A phenylalanine stands at the end of a short loop on this target, with a proline just before it and a lysine before that, so a flat aromatic ring, a rigid ring and a positive charge sit side by side. The target is a Cro/C1-type helix-turn-helix DNA-binding domain protein from Leptospira, a fold best known from repressors that grip DNA. The binder is a nanobody, a single antibody domain that usually reaches its target through three variable loops, CDR1 to CDR3.

Every pose, contact and outcome here is computed by a structure prediction model; nobody has measured binding in an assay.

Target sequence: MKDKLEKLLEALSMTKSEFADEYGIHRSTLSEMFSGRVSRLPDPVISRLIIEKNLNATWWHTGTGPILKPFEHQSSDAVKSLALIGKMNRRPKLKKLIDLIVGIEEEYYEQIEAILKTFRK

Starting nanobody: QVQLQESGGGLVQAGGSLRLSCAASGNIFSTDSMGWYRQAPGKEREFVAAIYSGGSTNYADSVKGRFTISRDNAKNTVYLQMNSLKPEDTAVYYCASYTSDYWGQGTQVTVSS

In silico complex, binder last:
């Protein structure tokens, strides 16, 4: 458990604290997972990881394949949209930014993209 | 319009090396999670290597210790360094984005014995 969880957090670029906060995991439970005393994540957490972060369920259960799945032909626009909606509901500042962008004429999107790229590393 | 472009494939003798490149453009970024897959004739496409947004990597068991995935974010490019190549590595190699629904066109790698 702990080795898989460490690899997952590295792949997601998340700290233990960020992970616990994002998925509502009590700090003592997380500590027990990393000590090896707890062998499972709660099913709702696993489901959110699959839907929102593209966790590869096969890797999680068997150790084979990539940690995260690429979007494939069988991923639907509905699944991608639900993940975005979930992020917006949890992140009010993101929702506000998206609302602002929706109100901007499409001809300006290249300029907005250029600005946004300056914040990515 | 092509958003992922593989290059660097070719014919090489067993034991040799090749370096594949995957140039990303448009709204695909090498800083996002990216991967390499391959498909040999008559076989299903299989996972080779991935590099994730946090910088961690993972590899298929068949290539561990021989292949290395890396990226140059200034060039928006992901690489696959392939060493100690074997005939069973012969395949079309594809680059894929894990954050969008795009795959490259593939580059042929042929390893002769």
């Amino acid at each position: 458990m702990k080795d898989k969880l460490e690899k997952l957090l590295e792949a997601l670029s998340m700290t233990k604290s960020e992970f616990a906060d994002e998925y509502g995991i009590h700090r003592s439970t997380l500590s027990e997972m990393f000590s090896g005393r707890v062998s499972r994540l709660p099913d709702p957490v696993i489901s959110r990881l699959i839907i929102e972060k593209n966790l590869n369920a096969t890797w999680w259960h068997t150790g084979t394949g990539p940690i995260l799945k690429p979007f494939e032909h069988q991923s639907s626009d509905a699944v991608k949209s639900l993940a975005l909606i979930g992020k917006m509901n949890r992140r009010p500042k993101l929702k506000k930014l998206i609302d602002l962008i929706v109100g901007i004429e499409e001809e300006y999107y290249e300029q907005i993209e250029a600005i946004l790229k300056t914040f990515r590393k | 319009q092509v958003q992922l472009q593989e290059s660097g494939g070719g014919l090489v003798q067993a034991g040799g090396s090749l370096r594949l490149s995957c140039a990303a453009s448009g709204n695909i970024f090498s800083t996002d999670s990216m991967g390499w897959y391959r498909q040999a004739p008559g076989k299903e496409r299989e996972f080779v290597a991935a590099i994730y947004s946090g910088g961690s990597t993972n590899y298929a068991d068949s290539v561990k210790g021989r292949f290395t995935i890396s990226r140059d974010n200034a060039k928006n490019t992901v690489y696959l360094q392939m060493n100690s190549l074997k005939p069973e590595d012969t395949a079309v190699y594809y680059c894929a984005s894990y954050t969008s629904d795009y795959w490259g066109q593939g580059t042929q790698v042929t390893v002769s014995s």

Residues are numbered sequentially along each chain as shown, so nanobody numbers may differ from antibody schemes. The phenylalanine is target F71, and the loop leading to it holds G65, P66, I67, L68, K69 and P70. The model does not settle on a trustworthy pose for the starting nanobody, so its contacts are unknown. It is the first current lead, and each mutant is compared with whichever lead stands at the time.

The first mutant carries two changes in the binder: Y52→R in CDR2 and Y98→W in CDR3. One swaps an aromatic side chain for a long, positively charged one; the other trades one aromatic for a larger one. What the two tyrosines touch in the lead is not known. The double mutant is less likely to bind, by the model, and the lead stays as it is. Neither new residue has a reliable set of contacts, so the loss cannot be explained from the interface or assigned to one change.

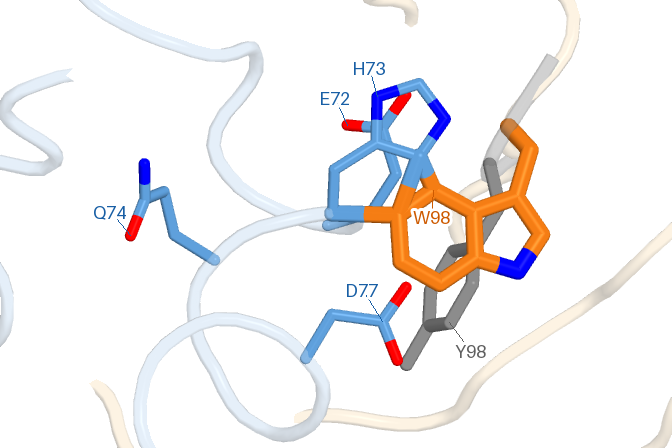
Y98→W, from the mutant that also carries Y52→R, with target residues E72, H73, Q74 and D77; the old side chain is gray, the new one orange and the target blue, and the old binder is laid onto the new pose. The close-ups each come from a single predicted structure, whose polar contacts are dashed; some don't hold up in repeat predictions, and the text doesn't count them.

The next change is Y52→F, alone, in CDR2 of the unchanged lead. Phenylalanine keeps the aromatic ring of tyrosine and drops only its hydroxyl group. The contacts of Y52 are still unknown. By the model, this mutant is less likely to bind than the lead, which remains in place. F52 has no dependable contacts either. Since the ring is kept, a plausible inference is that the hydroxyl does something useful here, perhaps as a hydrogen-bonding group.

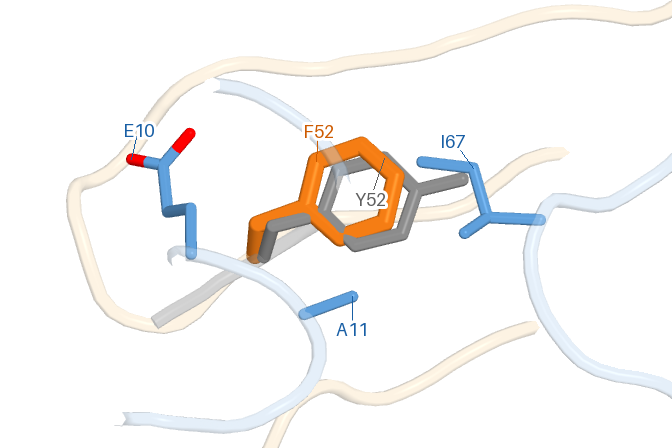
Y52→F with target residues E10, A11 and I67, the old binder laid onto the new pose.

Position 52 changes again, this time Y52→I. Isoleucine is greasy and branched, with neither a ring nor a hydroxyl, and it replaces a tyrosine whose partners on the target are not resolved. The mutant comes out less likely to bind, by the model, and is not carried forward. No trusted pose shows what I52 meets. The result is consistent with the site wanting more than a greasy surface from this residue, though that remains an inference.

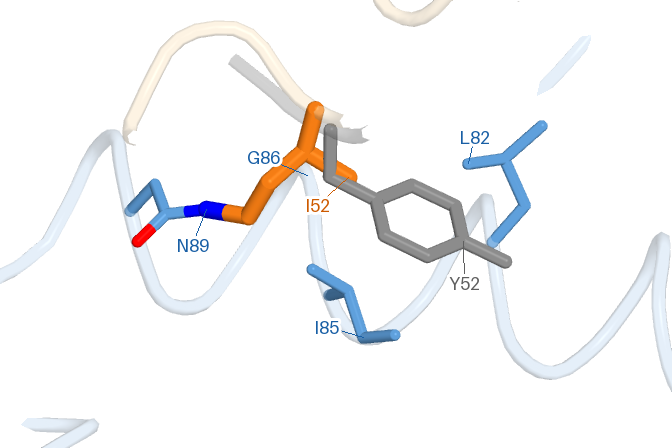
Y52→I with target residues L82, I85, G86 and N89, the old binder laid onto the new pose.

In CDR3, Y98→R is now made without any partner change. It puts a flexible, positively charged side chain where the lead has a neutral aromatic one, whose contacts are unknown. The model rates the mutant less likely to bind, and the lead is unchanged. The pose remains unreliable, so no contact accounts for the drop. One possibility is that a full charge is poorly suited to this position.

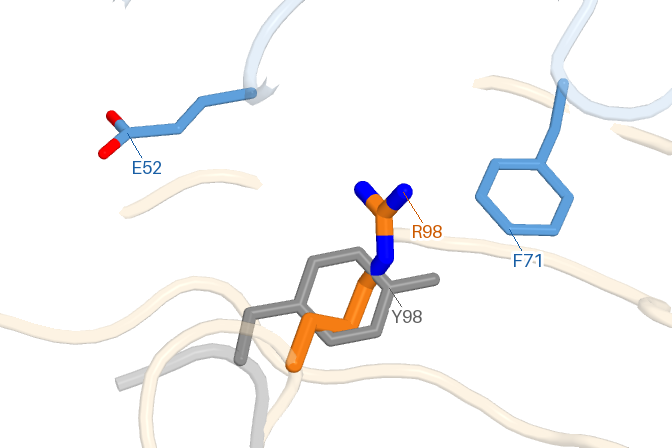
Y98→R with target residues E52 and F71, the old binder laid onto the new pose.

Y98→A tests the same CDR3 position with a very small side chain, cutting the tyrosine back to a single methyl group. As before, there is no reliable account of what Y98 touches in the lead. This mutant, too, is less likely to bind, by the model, so Y98 stays. A98 gives no dependable contacts to compare. The likely reason is lost bulk: alanine offers much less surface to lie against a target.

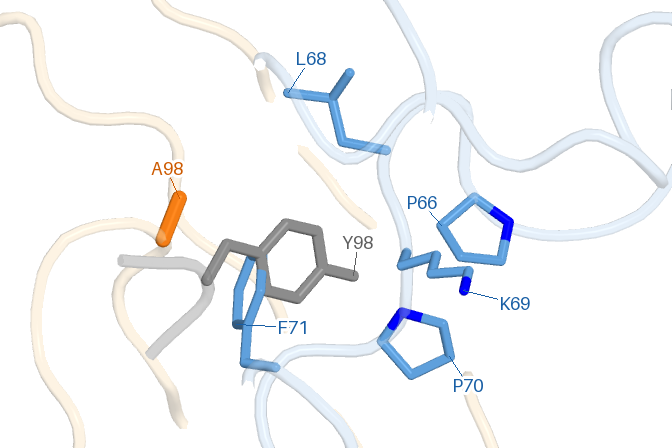
Y98→A with target residues P66, L68, K69, P70 and F71.

Another change at this position is Y98→P. Proline is compact and rigid, and its ring closes back onto the backbone, which restricts the loop and removes the backbone hydrogen that other residues can use in hydrogen bonds. The contacts of the tyrosine it replaces remain unresolved. Again the mutant is less likely to bind, by the model, and the lead holds. With no trusted pose for P98, the contacts do not explain why; the stiffer backbone is a reasonable suspect.

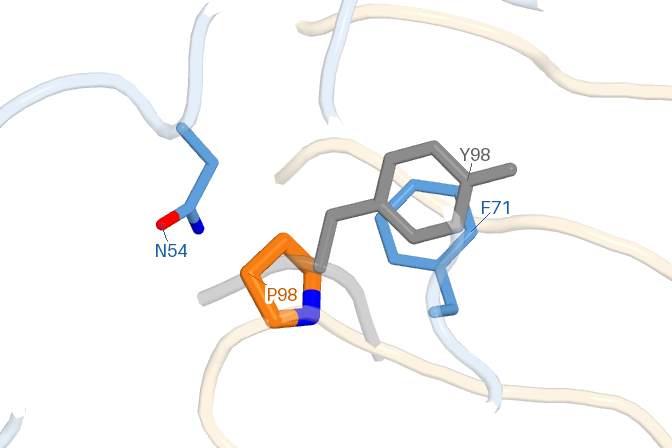
Y98→P with target residues N54 and F71, the old binder laid onto the new pose.

Attention moves to G54, back in CDR2. The change is G54→E, which gives a residue with no side chain a long, negatively charged one. Whether G54 meets the target in the lead cannot be said. The prediction goes against the mutant, which is less likely to bind by the model, and glycine is kept. E54 has no reliable contacts. Glycine is the smallest and most flexible residue, so any side chain here may cost room or freedom.

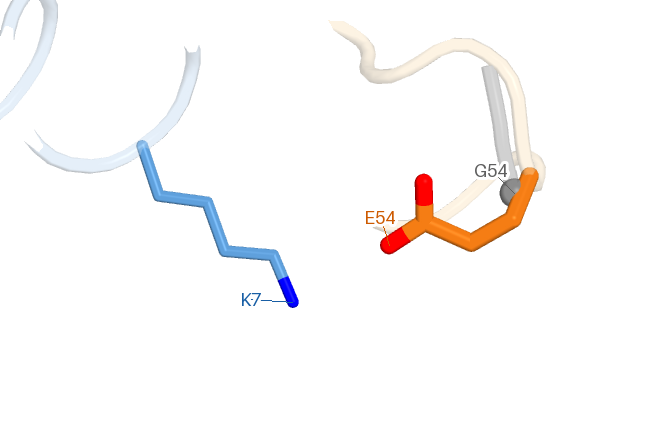
G54→E with target residue K7, the old binder laid onto the new pose.

G54→N is a gentler version of that change: asparagine is shorter than glutamate and carries no charge, but it is still a side chain where the lead has none. The glycine's own contacts are unknown, as before. By the model, the mutant is less likely to bind, and the lead does not change. The new pose is again not trustworthy. Because a neutral residue also loses, negative charge need not be the problem; size or reduced flexibility would fit both results.

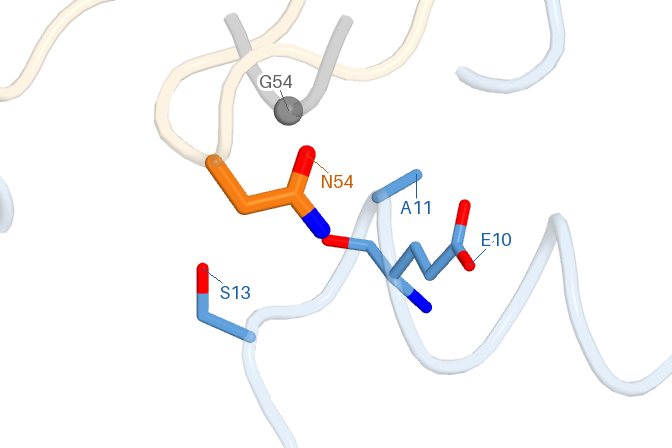
G54→N with target residues E10, A11 and S13.

N58→D falls at the far end of CDR2. Asparagine and aspartate are nearly the same size and shape, but aspartate is negatively charged. The lead shows no dependable contacts for N58. Here the mutant is far more likely to bind, by the model, and it becomes the current lead, with D58 carried forward. The pose can now be read: D58 rests against target P66, and its side chain hydrogen-bonds to the backbone of I67. Charge is the obvious difference between the two residues, but asparagine can form hydrogen bonds too, so these contacts do not fully explain so large a gain.

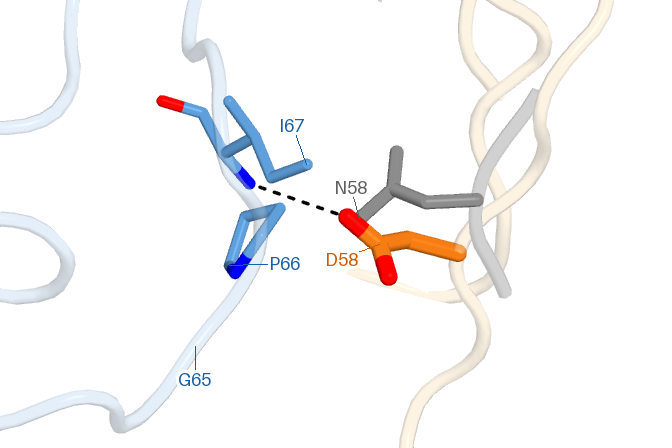
N58→D with target residues G65, P66 and I67.

On this new lead, the change is S53→A in CDR2, which removes a small hydroxyl group. S53 forms a hydrogen bond with target A11, backbone to backbone. The mutant is about as likely to bind as the lead, by the model, so S53 is kept. A53 makes the same backbone hydrogen bond with A11. That offers a simple reason for the tie: the predicted contact does not use the side chain, so trimming the hydroxyl leaves it intact.

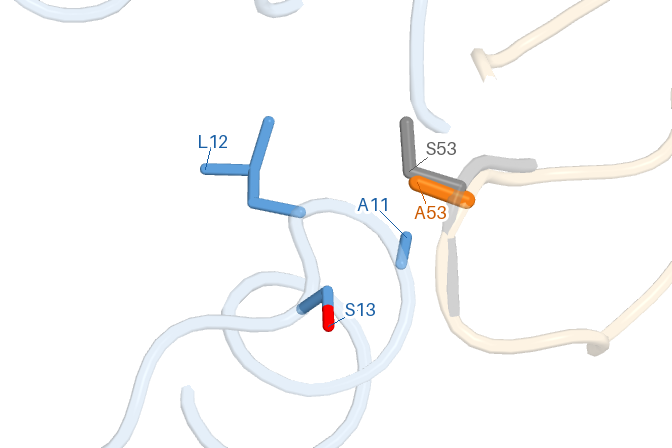
S53→A with target residues A11, L12 and S13.

D58→L swaps the charged residue at position 58 for a greasy one of similar size. In the current lead, D58 lies against P66 and its side chain hydrogen-bonds to the backbone of I67. The mutant is far less likely to bind, by the model, and D58 remains. The trusted pose is gone, and the contacts of L58 go with it. Leucine's side chain cannot form a hydrogen bond, so loss of the link to I67 is a likely part of the cause.

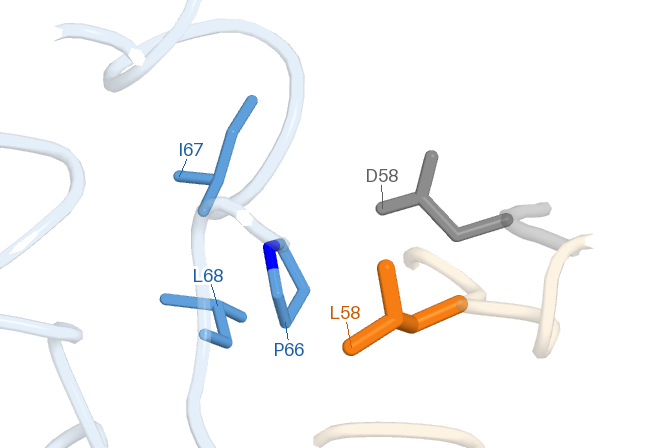
D58→L with target residues P66, I67 and L68.

G54 is revisited now that its role is visible: like S53, it forms a backbone-to-backbone hydrogen bond with target A11. The change is G54→Q, adding a long, neutral, polar side chain. This mutant is far less likely to bind, by the model, and the lead stands. No reliable contact survives at Q54. The probable reason is that a side chain disturbs the close backbone approach that glycine allows.

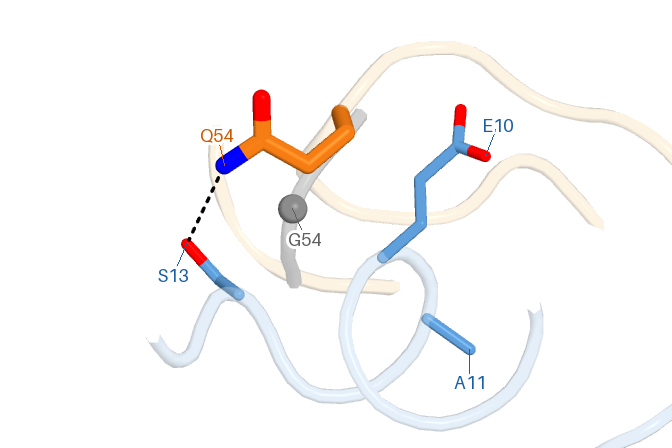
G54→Q with target residues E10, A11 and S13.

At position 52, the change is Y52→L. Y52 is now seen to lie against A11, I67 and L68 of the target, while its side chain hydrogen-bonds to the backbone of I67. Leucine is greasy but lacks both the ring and the hydroxyl. By the model's estimate, the mutant is far less likely to bind, so the tyrosine stays. L52 has no trustworthy pose. Leucine could still meet greasy neighbors but cannot make the hydrogen bond, and this probably contributes to the loss.

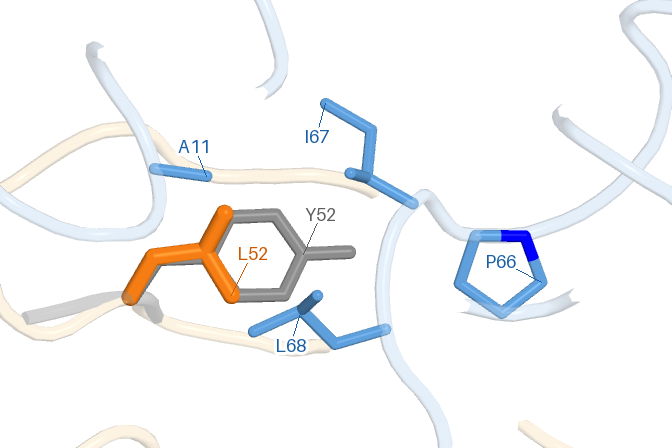
Y52→L with target residues A11, P66, I67 and L68, the mutant laid onto the earlier design's pose.

D101→L is a change near the end of CDR3. In the lead, D101 lies against target F71 and K80. Leucine is similar in size but has no charge. The mutant is less likely to bind, by the model, and D101 is retained. L101 still lies against both F71 and K80, so the listed contacts alone do not separate the two residues. A likely difference is electrostatic: aspartate's negative charge suits the positive charge of K80, and leucine has nothing comparable to offer.

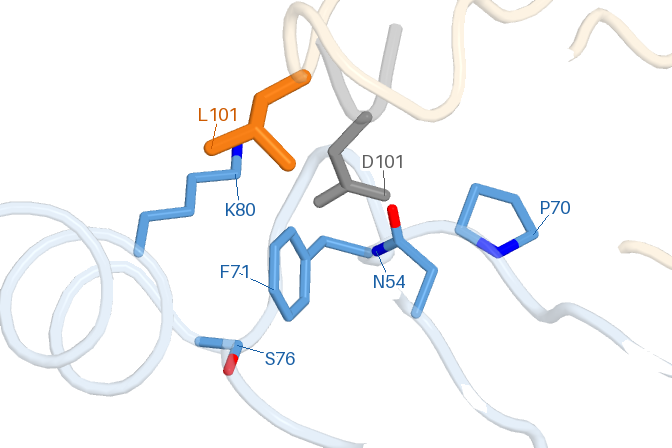
D101→L with target residues N54, P70, F71, S76 and K80.

G54→N returns, now in the lead that carries D58. G54 holds its backbone hydrogen bond with A11, and asparagine brings a short polar side chain to that spot. The mutant is far less likely to bind, by the model, so the glycine is kept once more. N54 has no dependable contacts. Even a modest side chain seems too much at this point, which again suggests that the backbone needs the space or flexibility glycine provides.

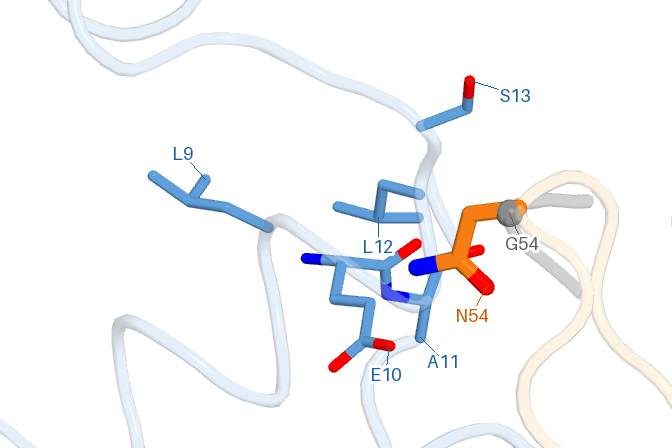
G54→N with target residues L9, E10, A11, L12 and S13, the mutant laid onto the earlier design's pose.

G54→I puts a branched, greasy side chain at the same place, where the lead's glycine pairs with A11 through the backbone. The model makes this mutant far less likely to bind, and the lead is unchanged. I54 leaves no trusted pose to examine. Branching next to the backbone makes isoleucine stiffer as well as bulkier than glycine, so crowding or lost flexibility is again the likely reason.

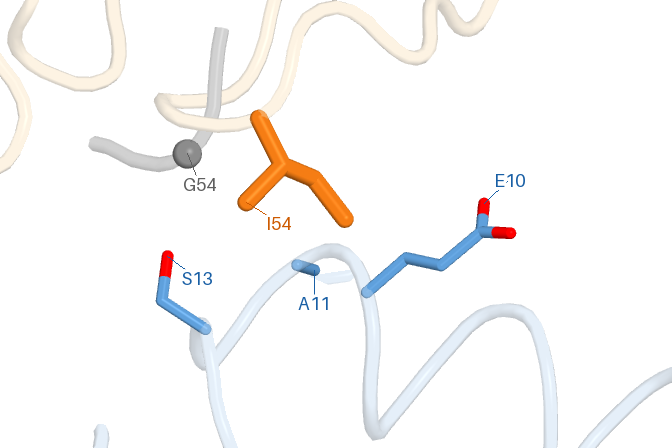
G54→I with target residues E10, A11 and S13.

Two CDR3 changes now come together: Y98→I and Y102→W. In the lead, Y98 lies against L68, K69 and P70 of the target, while Y102 has no steady contact with it. The double mutant is more likely to bind, by the model, and becomes the current lead with both changes. I98 keeps those three neighbors, adds N54 of the target, and forms a hydrogen bond to N54 through its own backbone. W102 still has no steady contact, and D101 no longer lies against F71. The greasy I98 plausibly suits L68 and P70, but the changes were not separated, so neither earns the credit alone.

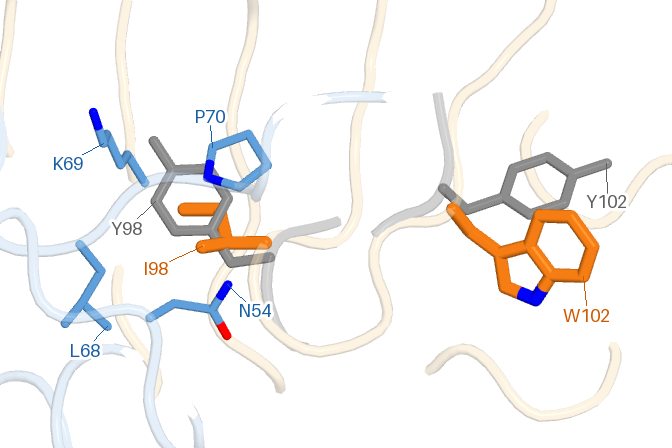
Y98→I and Y102→W with target residues N54, L68, K69 and P70.

S53→A is tried again, this time alongside I98 and W102. As before, S53 offers its backbone to A11 in a hydrogen bond, and the change removes only the hydroxyl. In this setting the mutant is more likely to bind, by the model, and A53 joins the lead. The bond to A11 is unchanged, so position 53 itself does not explain the gain. Elsewhere, the side chain of D101 now hydrogen-bonds to the backbone of F71, which may help. The same change made no real difference in the earlier lead, so its benefit seems to depend on the surroundings.

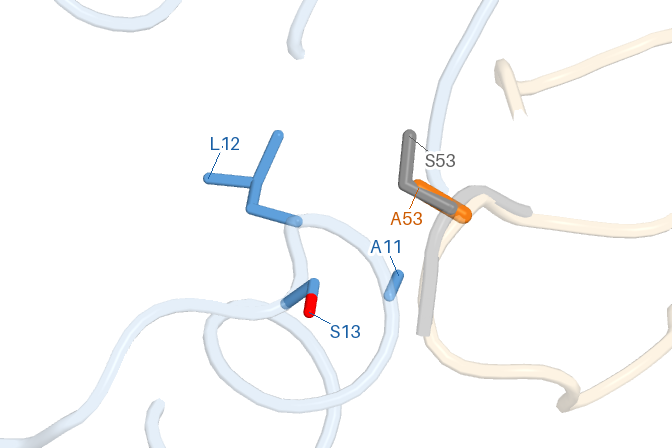
S53→A with target residues A11, L12 and S13.

That last mutant is the best design overall. It carries S53→A, N58→D, Y98→I and Y102→W, and it is far more likely to bind than the starting nanobody, by the model, though its interface is predicted with only moderate confidence.

Final nanobody: QVQLQESGGGLVQAGGSLRLSCAASGNIFSTDSMGWYRQAPGKEREFVAAIYAGGSTDYADSVKGRFTISRDNAKNTVYLQMNSLKPEDTAVYYCASITSDWWGQGTQVTVSS

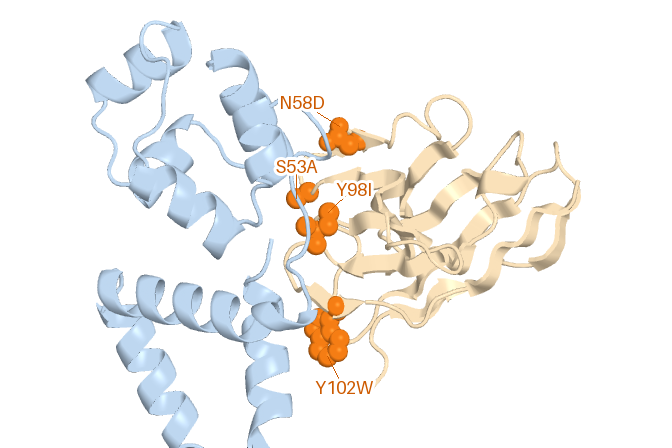
The whole final complex, with the target in pale blue, the binder in pale orange and the side chains that differ from the start as orange spheres.

What this target wants, as far as the predictions go, is a CDR2 that fits closely between A11 and the loop from G65 to F71, with CDR3 covering the rest of that loop. Position 58 favors aspartate: it gains greatly over asparagine, and leucine loses the pose. Position 52 favors tyrosine, whose ring meets A11, I67 and L68 and whose hydroxyl can hydrogen-bond; phenylalanine, isoleucine and leucine all do worse, and arginine does too, though only tested beside another change. Position 54 should stay glycine, since charged, polar and greasy side chains all lose. Position 53 needs its backbone more than its side chain, so small residues are suitable, with alanine neutral in one lead and helpful in another.

In CDR3, position 98 favors a greasy side chain with some bulk against L68, K69 and P70. Isoleucine looks promising, but its gain is shared with W102; alanine, proline and arginine all fall short of tyrosine, and tryptophan was only tried beside R52. At position 101, a negative charge near K80 is favored over leucine, and in the final pose D101 also hydrogen-bonds to S76 and to the backbone of F71.

Other contacts in the final pose were never tested by a change, so they are leads rather than lessons. In CDR1, D32 forms a salt bridge with R120, F29 lies against K117 and R120, and the backbone of G26 hydrogen-bonds to K117. The backbone of S100 does the same to K80, while the framework residues F47, Y37 and W103 cover P66 and P70. The predictions therefore favor keeping negative charge near the target's lysines and arginine, greasy or aromatic surface against its prolines, and nothing bulky where the binder's backbone meets A11.